Q: The target is a phage tail protein from Edwardsiella piscicida, possibly just one domain of it. Target sequence: MLYKELLLKPNSSPITIDAFGQKVTIRRLTAMELMEYNNSIDAEKGNAQALSELGVNLFLSALVHRDGSKPSPKELPTAAQVLSCQAQADILQAVTDVQRHSYGTLEEAKKN
The starting binder is a minibinder of 75 residues. Starting sequence: MKLKISKKTKEKLLKIFKEVKKEAKELIKEGNVEIAKGYLKQLKNLADIIYYVTGDGKELFEEVDEVKELLKAAQ

Folding the sequences together gives this model.
């Protein structure tokens, strides 16, 4: 198998977390996805609604089934729906949990 | 739009920031520089979100700068 094929296989690393009082499964985001989120936050400074929607969309994009397969768009709420139903602190916690899993947790770092 | 945020909700948001900051500083202390760079990005985003969504927490940007300087010194 070529390096091009081997190195482009995603390592989604699904884990189960608690978000919004529910057990959900999240994958690791790619470096590009994290970079695009960081750039979008920088671009939307001063726009509270846009900042909140970016966070919810990041979390929703990380959701997978327990087997790592992607949910269909029909299975997911919109960012506006989540914002209308969930507290900002719970949203920020969920976004933070996705980022920790993607960058690496403190526990994982200590083992290496 | 700015969301109306209760004092209790603001305290929860600040607690999230403080926990990520503590973890970032421990990663730096342990020599885990590349992971700590990611945590610095998280802290910048948290400070921006908390400040622009709540209208409060301007001091958090100084705390982000503190971690940034610690990370620079560790490299």
């Amino acid at each position: 198998m070529l390096y091009k094929e081997l190195l482009l296989k995603p390592n989604s690393s699904p884990i189960t977390i608690d978000a919004f009082g529910q057990k959900v499964t999240i994958r690791r985001l790619t470096a590009m996805e994290l970079m695009e989120y960081n750039n979008s936050i920088d671009a939307e400074k001063g726009n509270a609604q846009a900042l909140s929607e970016l966070g919810v969309n990041l979390f929703l994009s990380a959701l997978v089934h327990r087997d790592g397969s992607k949910p269909s768009p029909k299975e997911l709420p919109t960012a506006a729906q989540v914002l209308s139903c969930q507290a900002q602190a719970d949203i920020l916690q969920a976004v933070t949990d996705v980022q920790r899993h993607s960058y690496g947790t403190l526990e994982e770092a200590k083992k290496n | 739009m700015k969301l109306k945020i209760s004092k209790k909700t603001k305290e929860k948001l600040l607690k999230i920031f403080k926990e990520v900051k503590k973890e970032a500083k421990e990663l730096i202390k342990e020599g885990n520089v590349e992971i700590a760079k990611g945590y610095l990005k998280q802290l910048k985003n948290l400070a921006d979100i908390i400040y622009y969504v709540t209208g409060d927490g301007k001091e958090l940007f100084e705390e982000v700068d503190e971690v940034k300087e610690l990370l620079k010194a560790a490299q």
What does the site look like, and what kind of evidence is there?

A: The site is mostly helical. The target's L92 offers a greasy surface, with Q88, A89, Q93, T96 and Q99 nearby. The site also takes in R100, Y103, L106, A109 and K110, plus G104 and T105 in a loop, and a separate stretch including N38, I41, D42 and L51, with E44 and G46 in a loop. The binder meets it with two helices joined by a loop. Nothing here has been tested at the bench: the structures and every effect on binding are a model's predictions.

Q: Say we engineered M1->T and I35->V into the binder. Gain, loss, or no real change in binding?

A: Loss, and a large one by prediction. Binder I35, early in helix 2, rests against the target's A109; the smaller V35 only grazes Y103 and G104. M1, at the chain's start, merely brushes A48, and T1 finds no steady partner. Such modest contact changes don't explain so big a drop, and the two mutations aren't separated. The starting binder remains the working design.

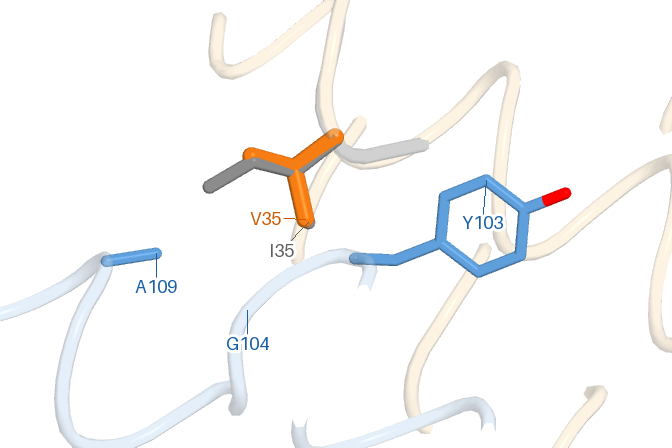
Close-up of I35->V, with the old side chain in gray, the new one in orange and target residues Y103, G104 and A109 in blue. Throughout, dashed lines are the polar contacts of just the one model drawn; the text follows the consensus of the predictions, so the two can differ.

Q: Does the variant with E19->V and Y39->L lose affinity for the target?

A: Yes, much of its affinity is predicted to be lost. In helix 2, Y39 lies against the target's R100 and Y103, and its side chain hydrogen-bonds to the backbone of G104. E19, in helix 1, only comes near R100. The model finds no settled placement for this variant, so its new contacts can't be read. Leucine has no polar group to replace tyrosine's hydrogen bond, which may matter, but E19->V could share the blame. The working design stands.

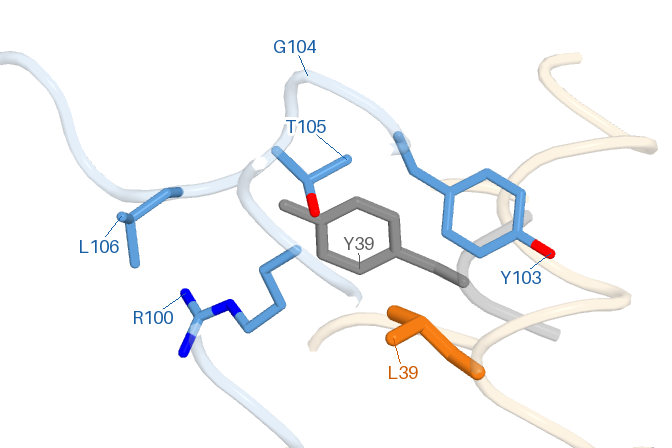
Close-up of Y39->L, with target residues R100, Y103, G104, T105 and L106 drawn.

Q: Verdict on I35->F together with Y52->V?

A: Detrimental, strongly so by prediction. F35 trades the target's A109 for Y103. Y52, further along helix 2, covers K45, G46 and L51; V52 keeps G46 and picks up A48 but lets go of K45 and L51. The binder's unchanged I50 also loses L92. Valine is probably too small to cover what tyrosine did, though the pair can't be untangled. Neither mutation is kept.

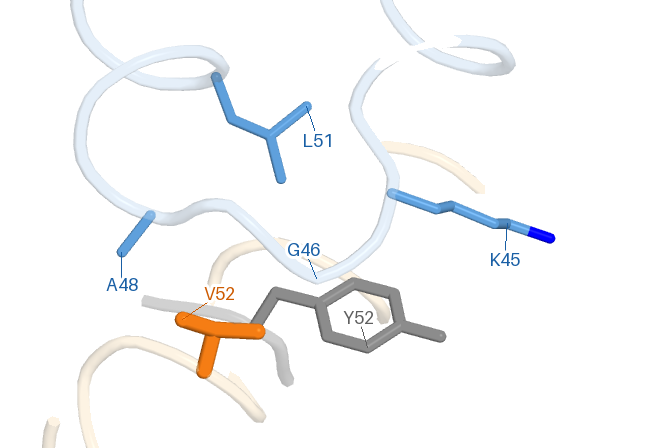
Close-up of Y52->V, with target residues K45, G46, A48 and L51 drawn.

Q: Does the I49->F variant weaken or strengthen the association of the binder with the target?

A: Weakens it, by a plain margin in the predictions. I49 sits in helix 2 against the target's I41 and L92. F49 holds on to L92 but swaps I41 for S52, and neighboring I50 loses L92. The bulkier ring may simply suit this spot less well. As the only mutation, it owns the loss, and the working design keeps I49.

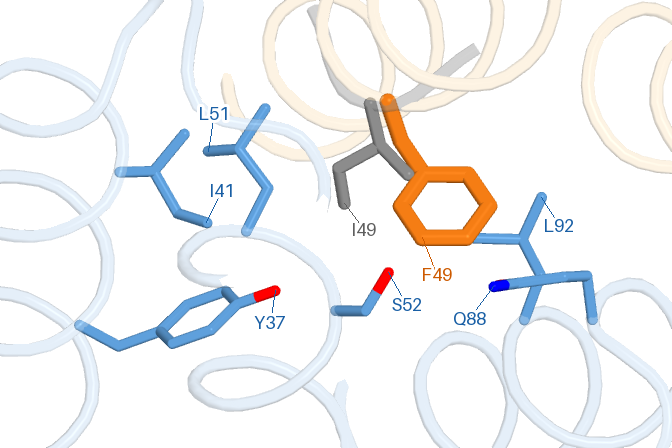
Close-up of I49->F, with target residues Y37, I41, L51, S52, Q88 and L92 drawn.

Q: Explain what N32->Y plus L46->V does to the binding of the binder.

A: It enhances binding, a clear predicted gain, so both mutations join the working design. N32, in the loop between the helices, touches the target's A109; Y32 reaches L106, A109 and K110. In helix 2, V46 keeps L46's contact with L92. Elsewhere, E30 gains L106 and Q42's side chain hydrogen-bonds to the backbone of T96, while E26 loses L106, Y39 loses R100 and Q42 loses Y103. The larger, aromatic tyrosine likely covers more surface, but the credit can't be divided.

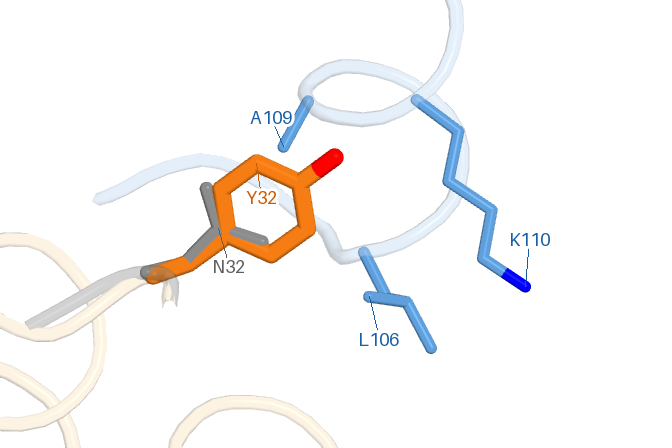
Close-up of N32->Y, with target residues L106, A109 and K110 drawn.

Q: Weaker or stronger: the binder with I16->M?

A: Weaker, by a wide predicted margin. I16, in helix 1, nestles against the target's L92, Q93 and T96. M16 retains L92 and Q93 but gives up T96. Methionine's long, flexible chain may fill this place less well than compact isoleucine, although one missing contact seems a thin explanation for the size of the drop. The working design keeps I16.

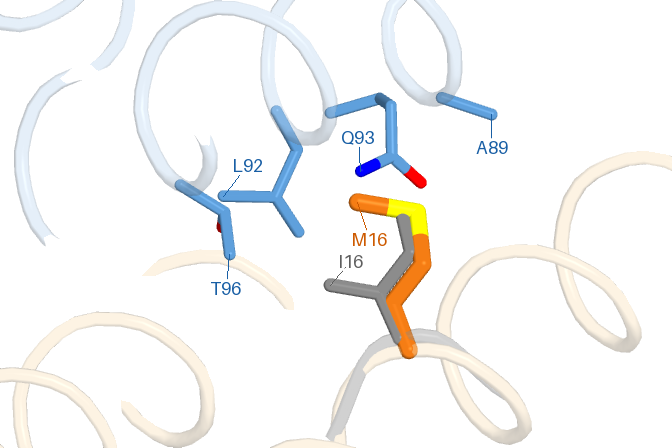
Close-up of I16->M, with target residues A89, L92, Q93 and T96 drawn.

Q: Say we engineered E23->P and G38->T into the binder. Gain, loss, or no real change in binding?

A: Loss, again large by prediction. E23, in helix 1, forms a salt bridge with the target's R100; P23 has no steady partner. T38, in helix 2, rests on Y103, which G38 hardly met. New salt bridges link K12 to D90, E30 to K110 and K41 to D42, yet Y32 loses A109 and K110, and E30 loses L106. Proline fits poorly within a helix and is a likely culprit, though G38->T isn't cleared. Both are dropped.

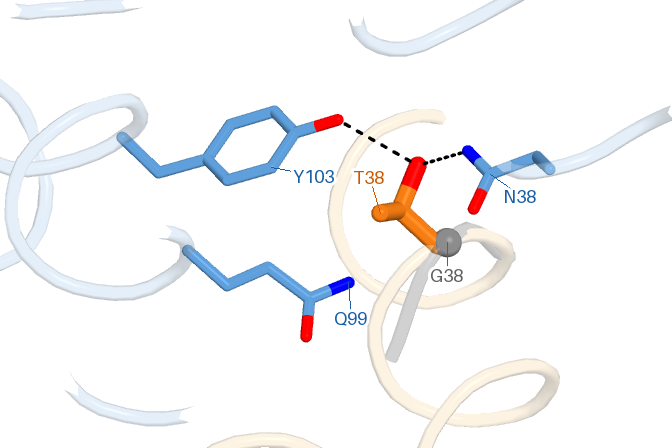
Close-up of G38->T, with the old binder laid onto the new pose and target residues N38, Q99 and Y103 drawn.

Q: Does the D48->K variant lose affinity for the target?

A: No, it gains affinity, plainly so in the predictions. D48, in helix 2, has a salt bridge with the target's K45 but also sits close to D42, another negative charge. K48 gives up that salt bridge; its side chain hydrogen-bonds to the backbone of I41, D42 and E44 and lies against L51. I50 also gains L92, and Y52 trades K45 for A48, while Y32 loses K110. A positive charge probably suits the neighborhood of D42 and E44 better. K48 enters the working design, with the gain entirely its own.

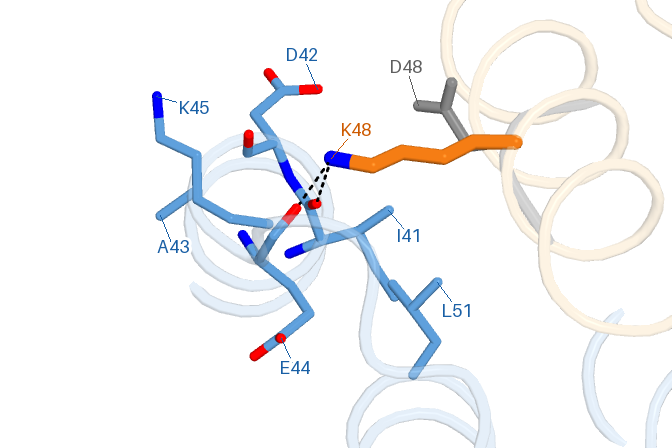
Close-up of D48->K, with target residues I41, D42, A43, E44, K45 and L51 drawn.

Q: Verdict on L13->M with I49->F?

A: Neutral, by prediction. M13, in helix 1, keeps L13's hold on the target's A89 and L92 and adds Q88. F49 keeps L92 and adds S52 and Q88. N45 gains a hydrogen bond to Q99, Y52 regains K45 and hydrogen-bonds through its side chain to the backbone of G46, and Q42 loses its bond to T96. The added contacts bring no net benefit, perhaps because F49 still fits imperfectly. The working design is unchanged.

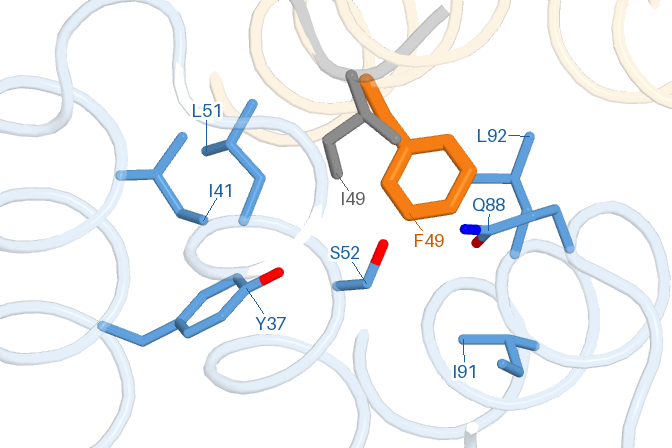
Close-up of I49->F, with target residues Y37, I41, L51, S52, Q88, I91 and L92 drawn.

Q: Does the variant with E23->A and L27->M weaken or strengthen the association of the binder with the target?

A: Does neither, according to the model. A23 forfeits the salt bridge with the target's R100. M27, also in helix 1, keeps L27's contact with L106 and adds T105. In helix 2, G38's backbone hydrogen-bonds to Y103, Y39 regains R100, and Q42 exchanges the T96 backbone for Q99, while I50 loses L92. The salt bridge may matter little, or other changes may offset its loss. Neither mutation is carried forward.

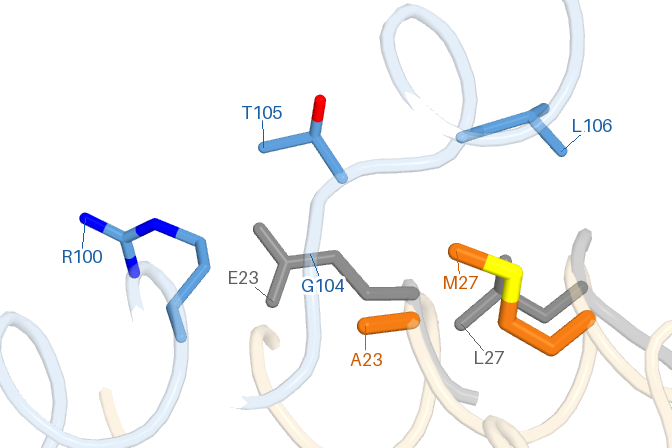
Close-up of L27->M and E23->A, with target residues R100, G104, T105 and L106 drawn.

Q: Explain what L13->M plus Q42->I does to the binding of the binder.

A: It enhances binding, a clear gain by prediction, and both mutations are carried forward. M13 again adds Q88 to A89 and L92. Q42, in helix 2, touches the target's Q99 and hydrogen-bonds to the T96 backbone; I42 gives up that bond, keeps Q99 and adds Y103. T9 gains A89, and Y39 regains R100. Greasy isoleucine probably suits the side of Y103's ring, but the pair shares the credit.

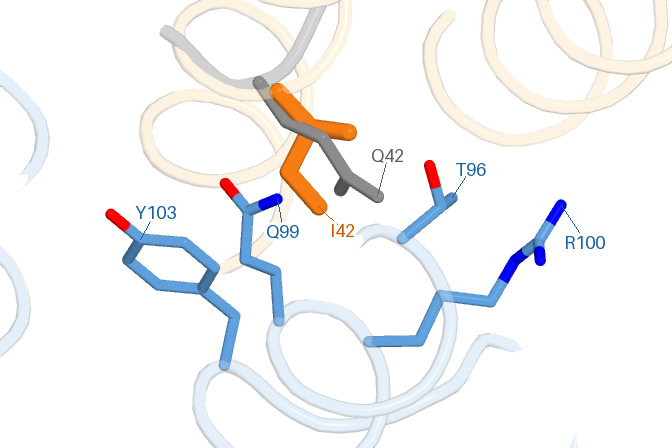
Close-up of Q42->I, with target residues T96, Q99, R100 and Y103 drawn.

Q: Weaker or stronger: the binder with K41->Q?

A: Neither, in the predictions. K41 lies in helix 2 against the target's N38, and Q41 does the same without the positive charge. N45 gains a hydrogen bond to Q99, with no visible payoff. The charge at 41 seems dispensable here. The working design keeps K41.

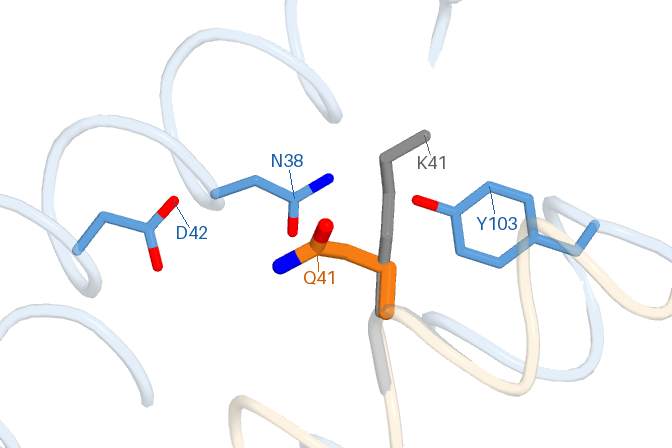
Close-up of K41->Q, with target residues N38, D42 and Y103 drawn.

Q: Say we engineered I16->V into the binder. Gain, loss, or no real change in binding?

A: No real change is predicted. V16 still meets the target's L92, Q93 and T96, just as I16 does; only Y39's packing against G104 slips. Valine is smaller but similarly compact and greasy, which probably explains the tolerance. I16 stays.

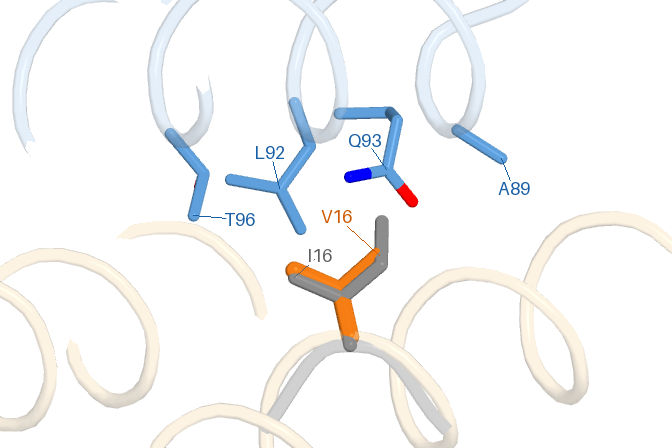
Close-up of I16->V, with target residues A89, L92, Q93 and T96 drawn.

Q: Does the Y32->H variant lose affinity for the target?

A: No, affinity is predicted to be preserved. In the loop, H32 stays against the target's A109, as Y32 does, and its side chain adds a hydrogen bond to that residue's backbone. Y39 loses its packing on G104. Both side chains are aromatic, which may be why they are interchangeable. The working design retains Y32.

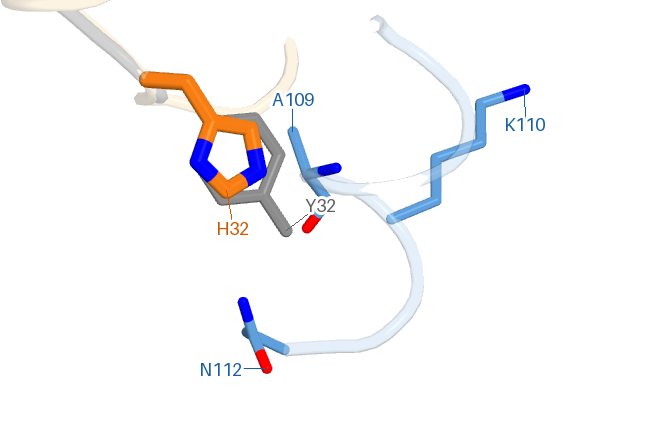
Close-up of Y32->H, with target residues A109, K110 and N112 drawn.

Q: Verdict on I35->T?

A: Neutral, by prediction. In the current working design, I35 only grazes the target's Y103, G104 and A109, and T35 still grazes the first two. With so little contact at stake, a smaller, more polar side chain probably costs little. I35 stays.

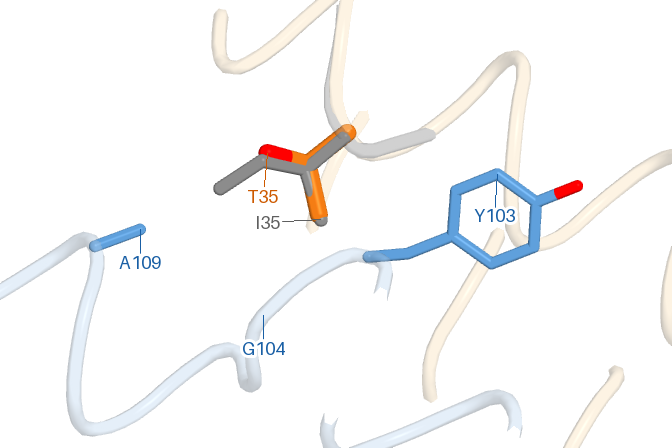
Close-up of I35->T, with target residues Y103, G104 and A109 drawn.

Q: Does the variant with Y39->D and V46->F weaken or strengthen the association of the binder with the target?

A: Weakens it, severely in the predictions. D39 only skims the target's R100, losing Y39's packing on Y103 and G104 and its hydrogen bond to the G104 backbone. F46 keeps L92 and adds T96, but I49 loses L92. E23 gains a hydrogen bond to the L106 backbone, and I35 gains G104 and T105, without rescuing the design. Small, charged aspartate can't replace an aromatic ring, a likely factor, though V46->F may contribute. Both are rejected.

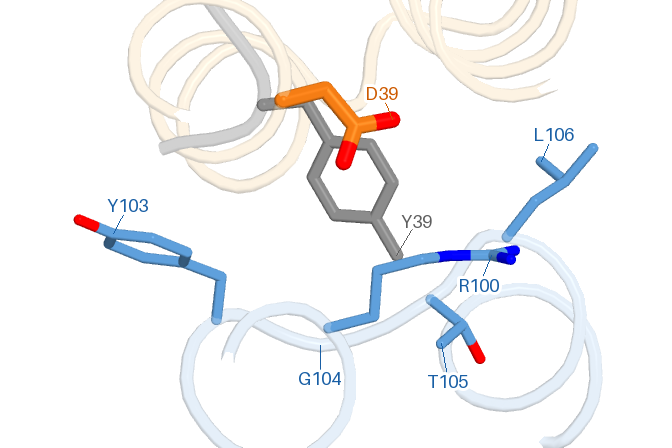
Close-up of Y39->D, with target residues R100, Y103, G104, T105 and L106 drawn.

Q: Which design is best overall?

A: The working design carrying L13->M, N32->Y, Q42->I, L46->V and D48->K. It is predicted to bind far better than the start, with a confidently modelled interface. Final sequence: MKLKISKKTKEKMLKIFKEVKKEAKELIKEGYVEIAKGYLKILKNVAKIIYYVTGDGKELFEEVDEVKELLKAAQ

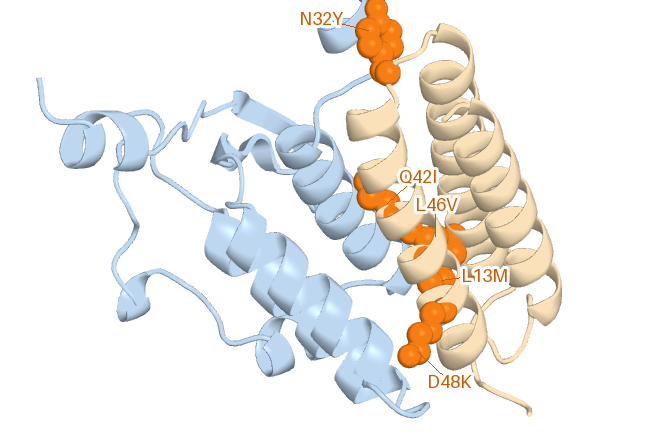
The whole final complex, with the target in pale blue, the binder in pale orange and the side chains that differ from the start as orange spheres.

Q: So what does this target want from a binder?

A: Around the target's L92, the predictions favor greasy side chains at 13, 16, 46 and 49. Position 16 accepts isoleucine or valine but not methionine. At 49, isoleucine is the safer choice: phenylalanine hurts alone and is neutral alongside L13->M in a later design. Near Y103, isoleucine at 42 looks favorable, though it arrives with L13->M.

Tyrosine at 39 appears important beside R100, Y103 and G104: leucine and aspartate both accompany severe losses, each with a second mutation. An aromatic residue at 32 suits A109, whether tyrosine or histidine, although tyrosine's original gain is shared with L46->V. Tyrosine at 52 is worth keeping, on evidence clouded by I35->F.

The clearest single lesson is lysine at 48, near D42 and E44, where aspartate is less favorable. At 23, the salt bridge with R100 may be expendable, since alanine is neutral alongside L27->M, but proline is best avoided. Position 41 tolerates glutamine. Position 35 tolerates threonine in the later design, while the earlier losses with valine and phenylalanine there remain tangled with their partner mutations.